Antibody Fv variants against caspase-10

The starting design was an antibody Fv that sat against caspase-10 (isoform X2, from Amniota, possibly a single domain of it) with both chains in contact. All structures here were predicted, and every effect on binding was computed from them rather than measured.

Target sequence: MSSRNQSWIFGPEDNGREKLRRRLLSIDSNLGDLEVQKLKFLCRDFVPHKKLEKASSALDIFDHLINEELLSEEDTFLLAELLYIMKQNSLLRHLGYTKEQVKGLLPTRKQVSPFRL

Starting design: VH: DVQLQESGPSLVKPSQTLSLTCSVTGDAISVRRWSWIRKFPGNRLEYMGFVTYSGVTLYNPSLKSRISITRDTSKNQYYLDLNSVTTEDTATYYCANNLLDYWGQGTLVTVSA VL: DIVLTQSPATLSVTPGNSVSLSCRASQSILKNLHWYQQKSHESPRLLIKYATESASGIPSRFSGSGSGTDFTLSINSVETEDFGMYFCQQRITLISTFGGGTKLEIK

In silico complex, binder last:
Amino acid sequence: MSSRNQSWIFGPEDNGREKLRRRLLSIDSNLGDLEVQKLKFLCRDFVPHKKLEKASSALDIFDHLINEELLSEEDTFLLAELLYIMKQNSLLRHLGYTKEQVKGLLPTRKQVSPFRL
Amino acid sequence: DVQLQESGPSLVKPSQTLSLTCSVTGDAISVRRWSWIRKFPGNRLEYMGFVTYSGVTLYNPSLKSRISITRDTSKNQYYLDLNSVTTEDTATYYCANNLLDYWGQGTLVTVSA
Amino acid sequence: DIVLTQSPATLSVTPGNSVSLSCRASQSILKNLHWYQQKSHESPRLLIKYATESASGIPSRFSGSGSGTDFTLSINSVETEDFGMYFCQQRITLISTFGGGTKLEIK
Repeated sequence: MSSRNQSWIFGPEDNGREKLRRRLLSIDSNLGDLEVQKLKFLCRDFVPHKKLEKASSALDIFDHLINEELLSEEDTFLLAELLYIMKQNSLLRHLGYTKEQVKGLLPTRKQVSPFRL
Repeated sequence: DVQLQESGPSLVKPSQTLSLTCSVTGDAISVRRWSWIRKFPGNRLEYMGFVTYSGVTLYNPSLKSRISITRDTSKNQYYLDLNSVTTEDTATYYCANNLLDYWGQGTLVTVSA
Repeated sequence: DIVLTQSPATLSVTPGNSVSLSCRASQSILKNLHWYQQKSHESPRLLIKYATESASGIPSRFSGSGSGTDFTLSINSVETEDFGMYFCQQRITLISTFGGGTKLEIK
């Protein structure tokens, strides 16, 4: 097993904003048109409808979430939840989560996700 | 140097709507995310929900559809409405910024017949 | 729901001594754990953010440690002004939750 998980894969940069953008670019590069449509559906309550219609990539949606302060360098769980719901579990590692961690943090019983499903 | 101040009635009857105002100075509410929190007798804190700069809201599921958080950017104020209150809604209500490092002074609201 | 369990419920201490307050999460919240102090008739005051980072203006005798599920707030050489309630809070989910609090009182 390589040592890729030891942080040097993303370089020695200490700028949290730059680190977040690199993670988001990596995630976006693995999301095609179908996944973008799923993101639009899942984010209806978090992104104005007009902006959702204009979004052409996952990055457009991520940018809106950052502007709403729902996504930041320190607080990425909403995106992790989105990826988990979309069955994109292999991408969770870019945010530092495992599938089991996200599953355990999701609302249980009759409580609803922040997403409308 | 952000300052928040809660205002509203201190006594509300059961089944009525509890309505509070948070007045913000030192920052524009139109560019931030803002929260309501309450503290029950017995020192239990509950995060109630937030409103974002564009008006997106998210609420604690424990409050179901009884809660509404709105804002008026021209007055630099945001609001809490809690419908159909009971004595169990008696608490000190706080407004706060997103990071919860700036809080209002708190306002005690008693719900009694 | 993420449950935060604070212990002990009450902690009696003589000023000058050091104490540790515990917060345990029902599941991993990474380092997204924050500590607040609340004295009588005051609003909560943020002490520690993200488990270990001191908030602005907080005395160095306050420190935080832990990650995952077990977190500790340490107060070295407790001063009389430190007595009051202490709460932990998780913010990994958008609707956060608080612990039940620890009352720090004079022995």

Residues are numbered sequentially along each chain. Heavy-chain Thr52 and Ser54 hydrogen-bonded to target Glu68, and heavy-chain Arg33 to target Glu69, while light-chain Asn32 and Tyr50 bonded to target Asp75. Among the nonpolar contacts, heavy-chain Phe50 and light-chain Leu94 met target Leu70, and light-chain Ile92 lay against target Phe77 and Leu105. Each variant was compared with the reference, meaning the best design up to that point.

Light-chain L30F with Y50D ranked worse than the starting design. Leu30 in CDR-L1 had rested on target Tyr97, and Tyr50 in CDR-L2 had contacted target Glu74 and Asp75. The variant could not be placed reliably. An aspartate beside those acids may have been repelled, though neither change was tested alone.

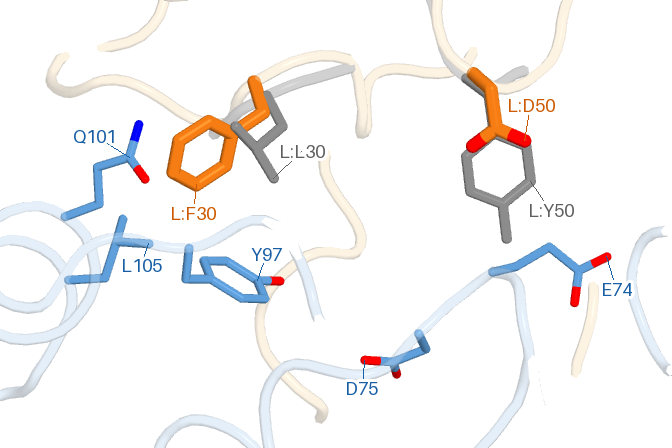
Light-chain L30F and Y50D near target Glu74, Asp75 and Tyr97, with old side chains gray, new ones orange and target residues blue. Here and below, any dashes link polar atoms that lie close in one sampled model; only those that persist from model to model count as bonds in the text.

Heavy-chain R33D with S54D was predicted to weaken binding. Arg33 in CDR-H1 and Ser54 in CDR-H2 had bonded to target Glu69 and Glu68, respectively. No dependable complex emerged, plausibly because both changes aimed negative charge at an acidic patch.

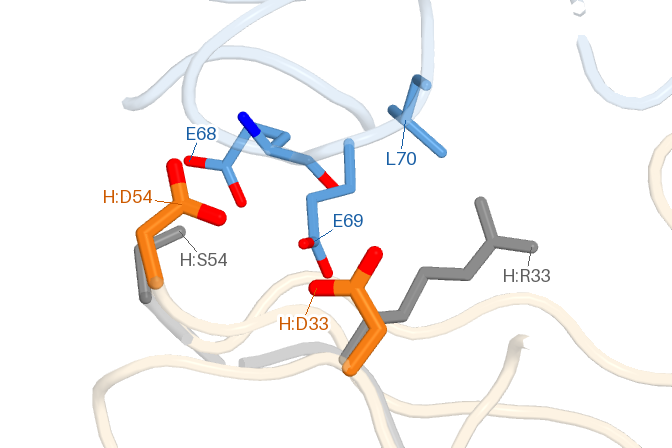
Heavy-chain R33D and S54D, overlaid on the earlier pose beside target Glu68, Glu69 and Leu70.

Heavy-chain S54N with light-chain Y50F scored below the reference, and its placement was uncertain. Phenylalanine lacks the hydroxyl with which tyrosine could bond to target Asp75, and asparagine may not reproduce serine's short bond to target Glu68. Either could have mattered.

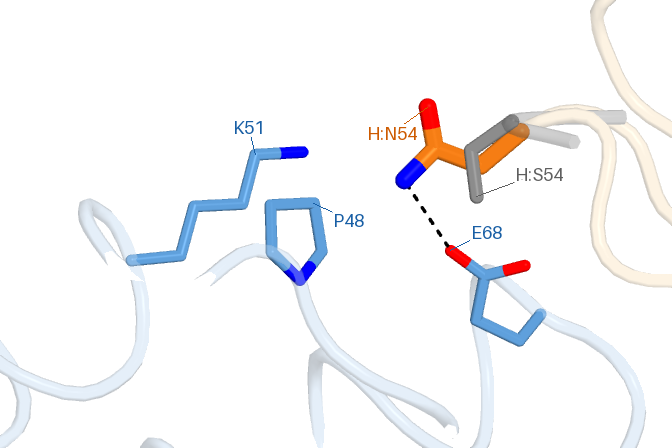
Heavy-chain S54N with target Pro48, Lys51 and Glu68.

Heavy-chain S30K with L99Q was predicted to strengthen binding greatly, and both changes were carried forward. Neither old residue had held a steady contact. Lys30 in CDR-H1 only grazed target Glu69, and Gln99 in CDR-H3 still had no steady partner. Elsewhere, heavy-chain Arg32 and Asn98 gained hydrogen bonds to target Glu69, and light-chain Arg91 formed a salt bridge with target Asp75, although heavy-chain Tyr53 and light-chain Leu94 lost packing. The benefit therefore seemed indirect, perhaps arising from how the loops settled.

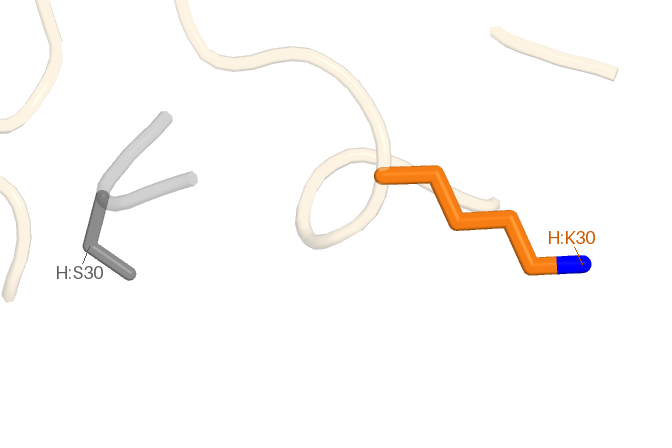
Heavy-chain S30K, with the old binder overlaid on the new pose and no target residue near enough to draw.

Heavy-chain V56A with light-chain T93R was predicted to be harmless but no better, so the reference stood. Ala56 kept valine's contact with target Phe46. In CDR-L3, Arg93 traded threonine's contact with target Phe77 for hydrogen bonds to the backbone of target Leu105 and Leu106. Losing the light-chain Arg91 salt bridge and a heavy-chain Arg32 bond may have offset that gain.

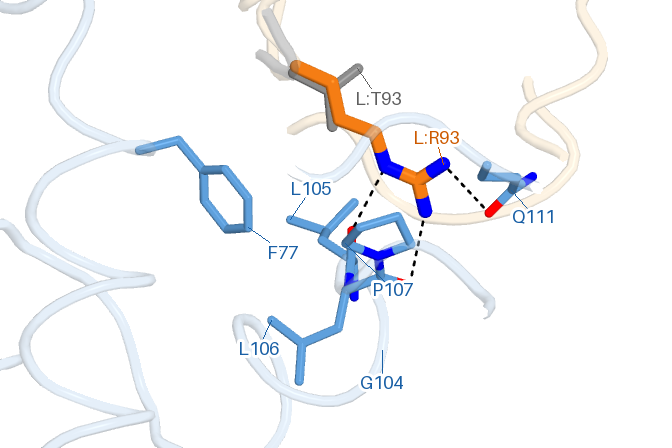
Light-chain T93R with target Phe77, Leu105, Leu106 and Pro107.

Heavy-chain T52H with light-chain L30N was predicted to impair binding. The Fv took a different pose. Whereas Thr52 had engaged target Glu68 and Leu70, His52 bonded to target Asp75 and lay against Phe77. Asn30 lost leucine's contact with target Tyr97. The shift made the two effects hard to separate.

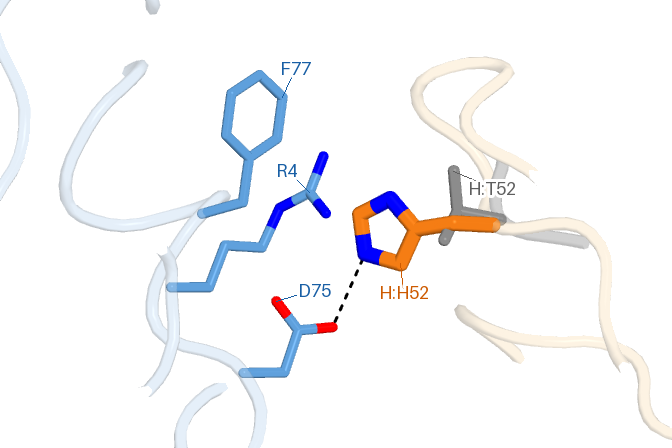
Heavy-chain T52H near target Arg4, Asp75 and Phe77, with the old binder overlaid on the new pose.

Heavy-chain Y59L with light-chain L30S ranked far worse and gave no trustworthy placement. Tyr59 had only brushed target Val112, while Leu30 had leaned on target Tyr97. Serine may have been too small and polar for that ring, but the loss of Tyr59 could also have unsettled CDR-H2.

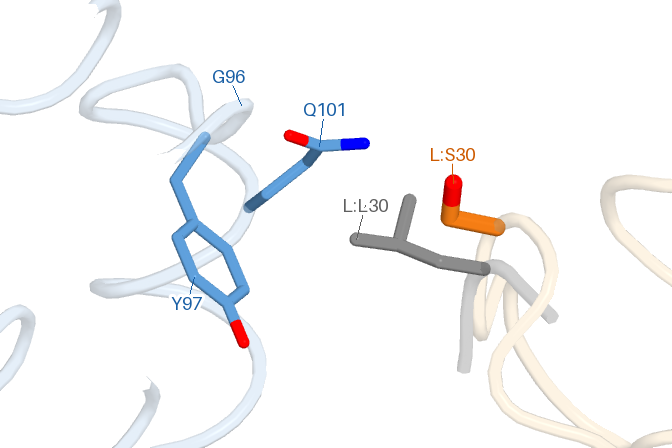
Light-chain L30S with target Gly96, Tyr97 and Gln101.

Heavy-chain R32P with light-chain L30P scored far below the reference. Arg32 had bonded to the backbone of target Asn67, paired with Glu68 and used its own backbone to bond to Glu69. Pro32, having neither a charge nor a backbone NH, merely rested against the glutamates. Pro30 lost target Tyr97, and the light-chain Arg91 salt bridge also disappeared, so several losses probably added up.

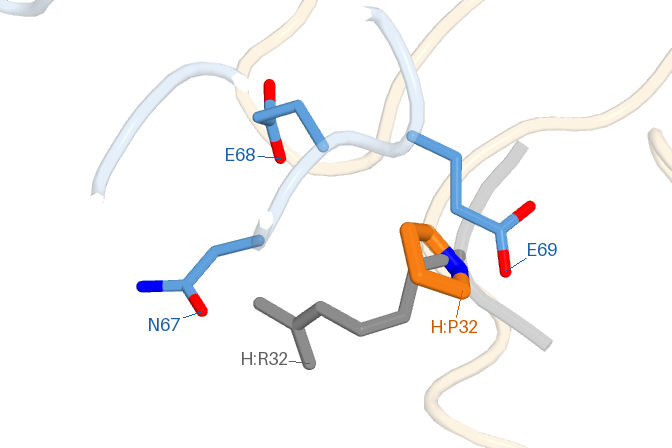
Heavy-chain R32P with target Asn67, Glu68 and Glu69.

Heavy-chain R33T with S54Y was predicted to weaken binding sharply. The old residues had hydrogen-bonded to target Glu69 and Glu68, and the variant found no convincing position. Threonine may have lacked arginine's reach, and tyrosine may have crowded serine's site.

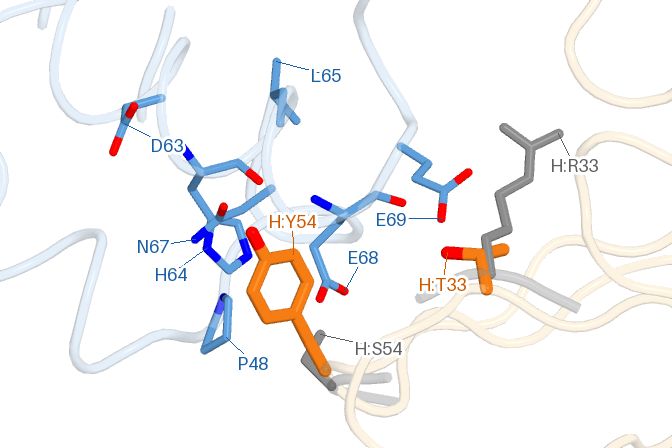
Heavy-chain S54Y and R33T, overlaid on the earlier pose near target His64, Glu68 and Glu69.

Light-chain L30F with T93R was predicted to improve binding, and the pair joined the reference. Phe30 kept leucine's contact with target Tyr97 and also reached Gln101. Arg93 retained target Phe77 while bonding to the Leu105 backbone. Light-chain Leu94 regained target Leu70, though light-chain Arg91 lost its salt bridge. A broader ring and a long hydrogen-bond donor could both have helped, even though each had brought no gain in an earlier pairing.

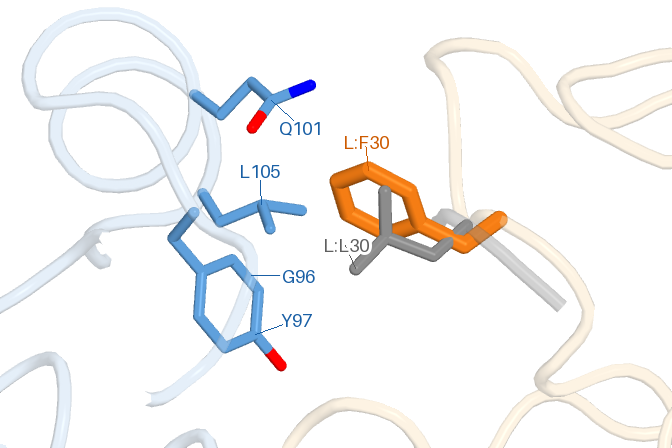
Light-chain L30F with target Tyr97, Gln101 and Leu105.

Light-chain N32I with L94F was predicted to be very harmful. Asn32 had been in slight contact with target Glu74 and Asp75, and Ile32 held neither. Phe94 met target Leu70 and Leu78 just as leucine had. Although new bonds appeared elsewhere, light-chain Tyr50 lost its bond to target Asp75 and heavy-chain Arg33 lost one to target Glu69, suggesting a disturbed fit along the acidic surface.

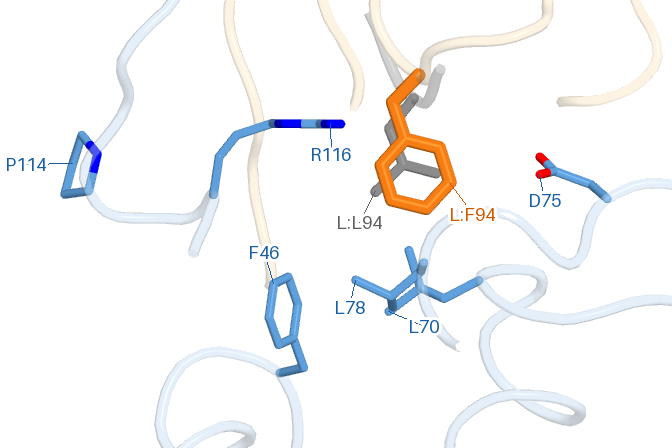
Light-chain L94F with target Phe46, Leu70 and Leu78.

Heavy-chain R32I with L58I ranked worse. Ile32 only skimmed target Glu69, where arginine had provided packing and a backbone bond. Ile58 reached target Phe46 in place of leucine's faint contacts with Val112 and Pro114. Heavy-chain Thr52 and light-chain Leu94 both lost target Leu70, which may have added to the cost.

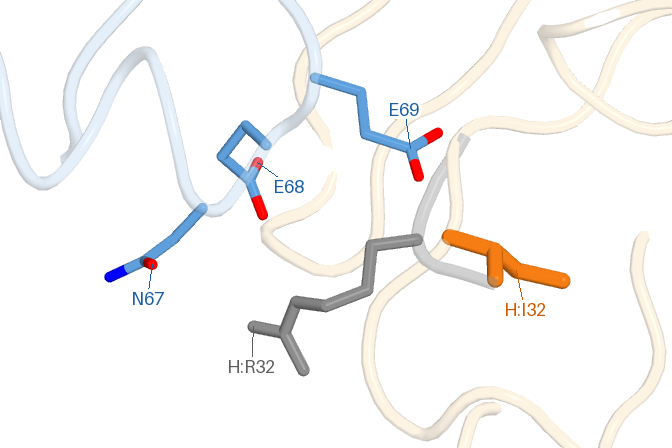
Heavy-chain R32I with target Asn67, Glu68 and Glu69.

Heavy-chain S54D with light-chain R93P was predicted to impair binding severely. Asp54 kept its backbone bond to target Glu68 but replaced serine's side-chain bond with a nearby like charge. Pro93 lost the bond to target Leu105 and scarcely reached Phe77. Light-chain Tyr50 also lost its bond to target Asp75. Repulsion and missing hydrogen bonds were both plausible causes.

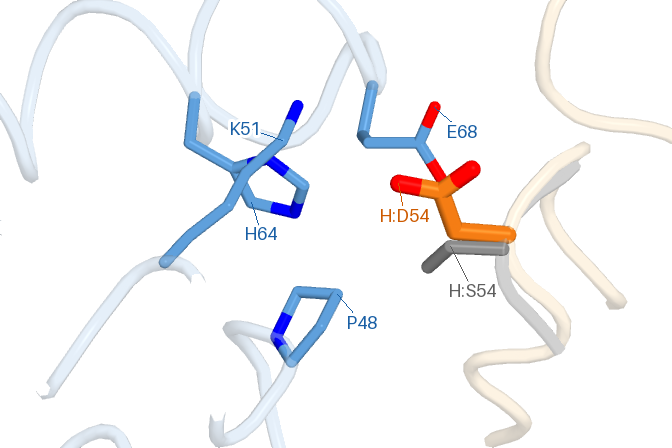
Heavy-chain S54D with target Pro48, Lys51, His64 and Glu68.

Heavy-chain T52L with light-chain F30I scored below the reference. Leu52 kept target Leu70 but, lacking a hydroxyl, lost the bond to Glu68. Ile30 kept target Tyr97 but not Gln101. Heavy-chain Arg32 and Arg33 also lost their backbone bonds to target Glu69, so the remaining nonpolar contacts apparently did not compensate.

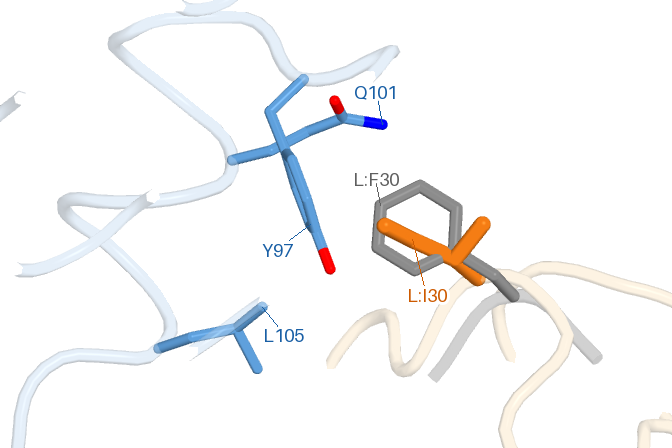
Light-chain F30I with target Tyr97, Gln101 and Leu105.

Light-chain R91Y with I92R ranked far worse, with no reliable arrangement on the target. Arg91 had sat at the edge of target Asp75, and Ile92 against target Leu105. Moving the positive charge from an acidic neighbor to a hydrophobic one probably suited neither site.

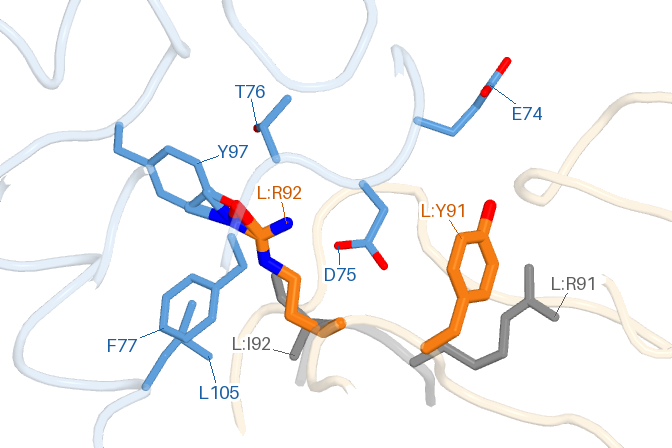
Light-chain I92R and R91Y with target Asp75, Phe77, Tyr97 and Leu105.

Heavy-chain Y53P with V56A was predicted to be helpful, and this variant became the reference. Pro53 settled against target Glu68, which tyrosine had only grazed. Ala56 exchanged valine's packing against target Phe46 for light contacts with Phe46, Glu68, Arg116 and Leu117. Heavy-chain Arg32 lost its bond to target Glu69, but heavy-chain Phe50 gained target Phe115, heavy-chain Leu58 gained target Ser113, and heavy-chain Thr57 bonded backbone to backbone with target Arg116. Together, the smaller residues may have let CDR-H2 fit closer to the target's C-terminal stretch.

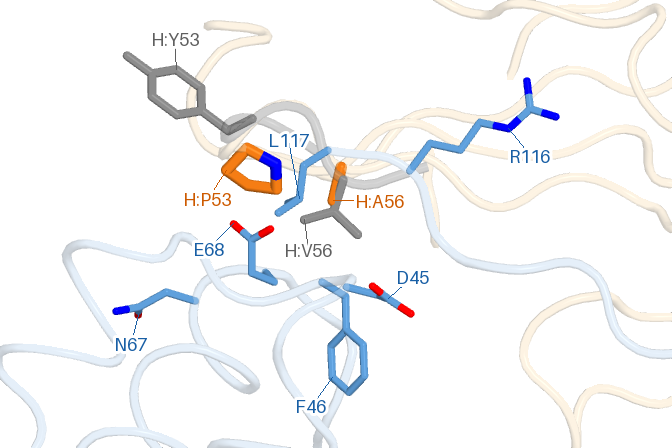
Heavy-chain V56A and Y53P with target Phe46, Glu68, Arg116 and Leu117.

Heavy-chain L58I with light-chain S28I was predicted to weaken binding. Light-chain position 28 only brushed target Leu105 in either form. Ile58 left target Ser113 and Phe115 for Phe46, and the newly gained contacts of heavy-chain Phe50 and Thr57 vanished. Isoleucine's branching near the backbone may fit poorly here, as both variants carrying it ranked worse.

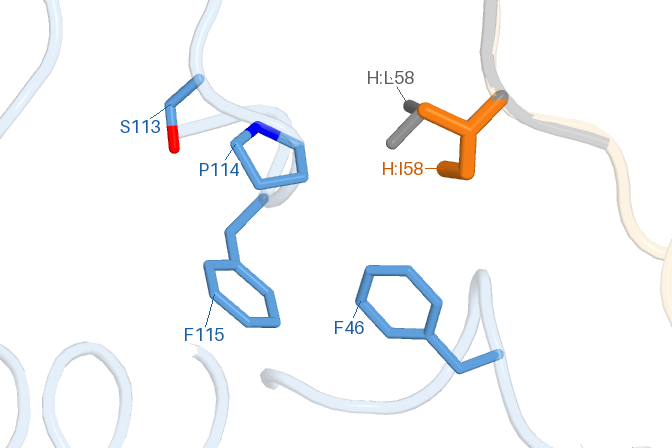
Heavy-chain L58I with target Phe46, Ser113, Pro114 and Phe115.

Heavy-chain Q99W with light-chain Q27L scored about level with the reference and was not kept. Gln99 had skimmed target Glu69, and Trp99 added only glancing contacts with Ser72 and Asp75. Leu27 gave up glutamine's packing against target Leu105 and just reached Gly104. Heavy-chain Leu58 and Tyr59 lost target Ser113. The contacts did not explain why these losses cost so little.

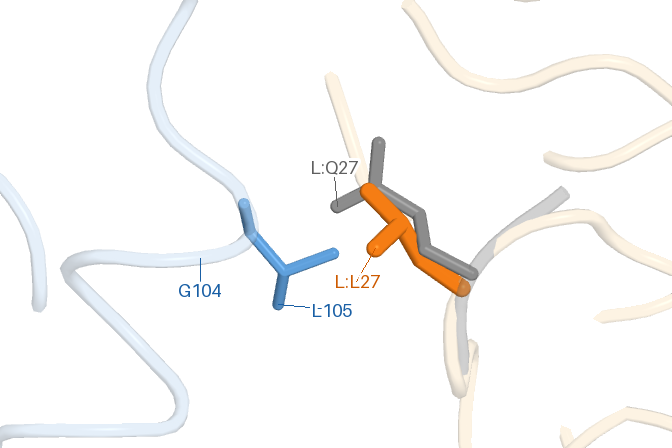
Light-chain Q27L with target Gly104 and Leu105.

The best design overall carried heavy-chain S30K, Y53P, V56A and L99Q with light-chain L30F and T93R. It ranked far better than the start, and its interface was predicted with confidence.

Final design: VH: DVQLQESGPSLVKPSQTLSLTCSVTGDAIKVRRWSWIRKFPGNRLEYMGFVTPSGATLYNPSLKSRISITRDTSKNQYYLDLNSVTTEDTATYYCANNQLDYWGQGTLVTVSA VL: DIVLTQSPATLSVTPGNSVSLSCRASQSIFKNLHWYQQKSHESPRLLIKYATESASGIPSRFSGSGSGTDFTLSINSVETEDFGMYFCQQRIRLISTFGGGTKLEIK

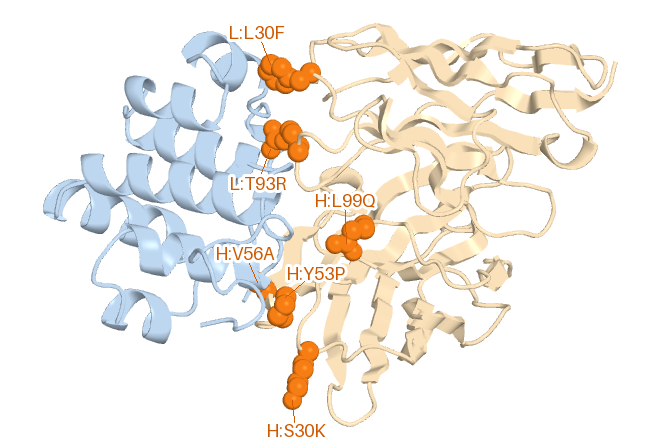
The whole final complex, with the target pale blue, the binder pale orange and side chains that differ from the start as orange spheres.

The predictions favored hydrogen-bond donors facing the target's acids: small hydroxyl side chains at heavy-chain 52 and 54 for target Glu68, heavy-chain Arg33 and Asn98 for target Glu69, and light-chain Asn32 and Tyr50 for target Asp75. Beside these they favored hydrophobic cover, with heavy-chain Phe50 and light-chain Leu94 on target Leu70 and Phe115, and light-chain Phe30 and Ile92 around target Tyr97. The preferred design also reached the backbone of target Leu105 with light-chain Arg93, and met target Ser113 to Arg116 through a CDR-H2 with compact residues at 53 and 56 and leucine at 58.

The predictions disfavored variants that put aspartate opposite the acids, removed those hydrogen-bond donors, or placed a small or polar residue at light-chain 30. They also went against those with proline at heavy-chain 32 or light-chain 93, or isoleucine at heavy-chain 58. Because every change came paired with another, these preferences for single positions remained inferences.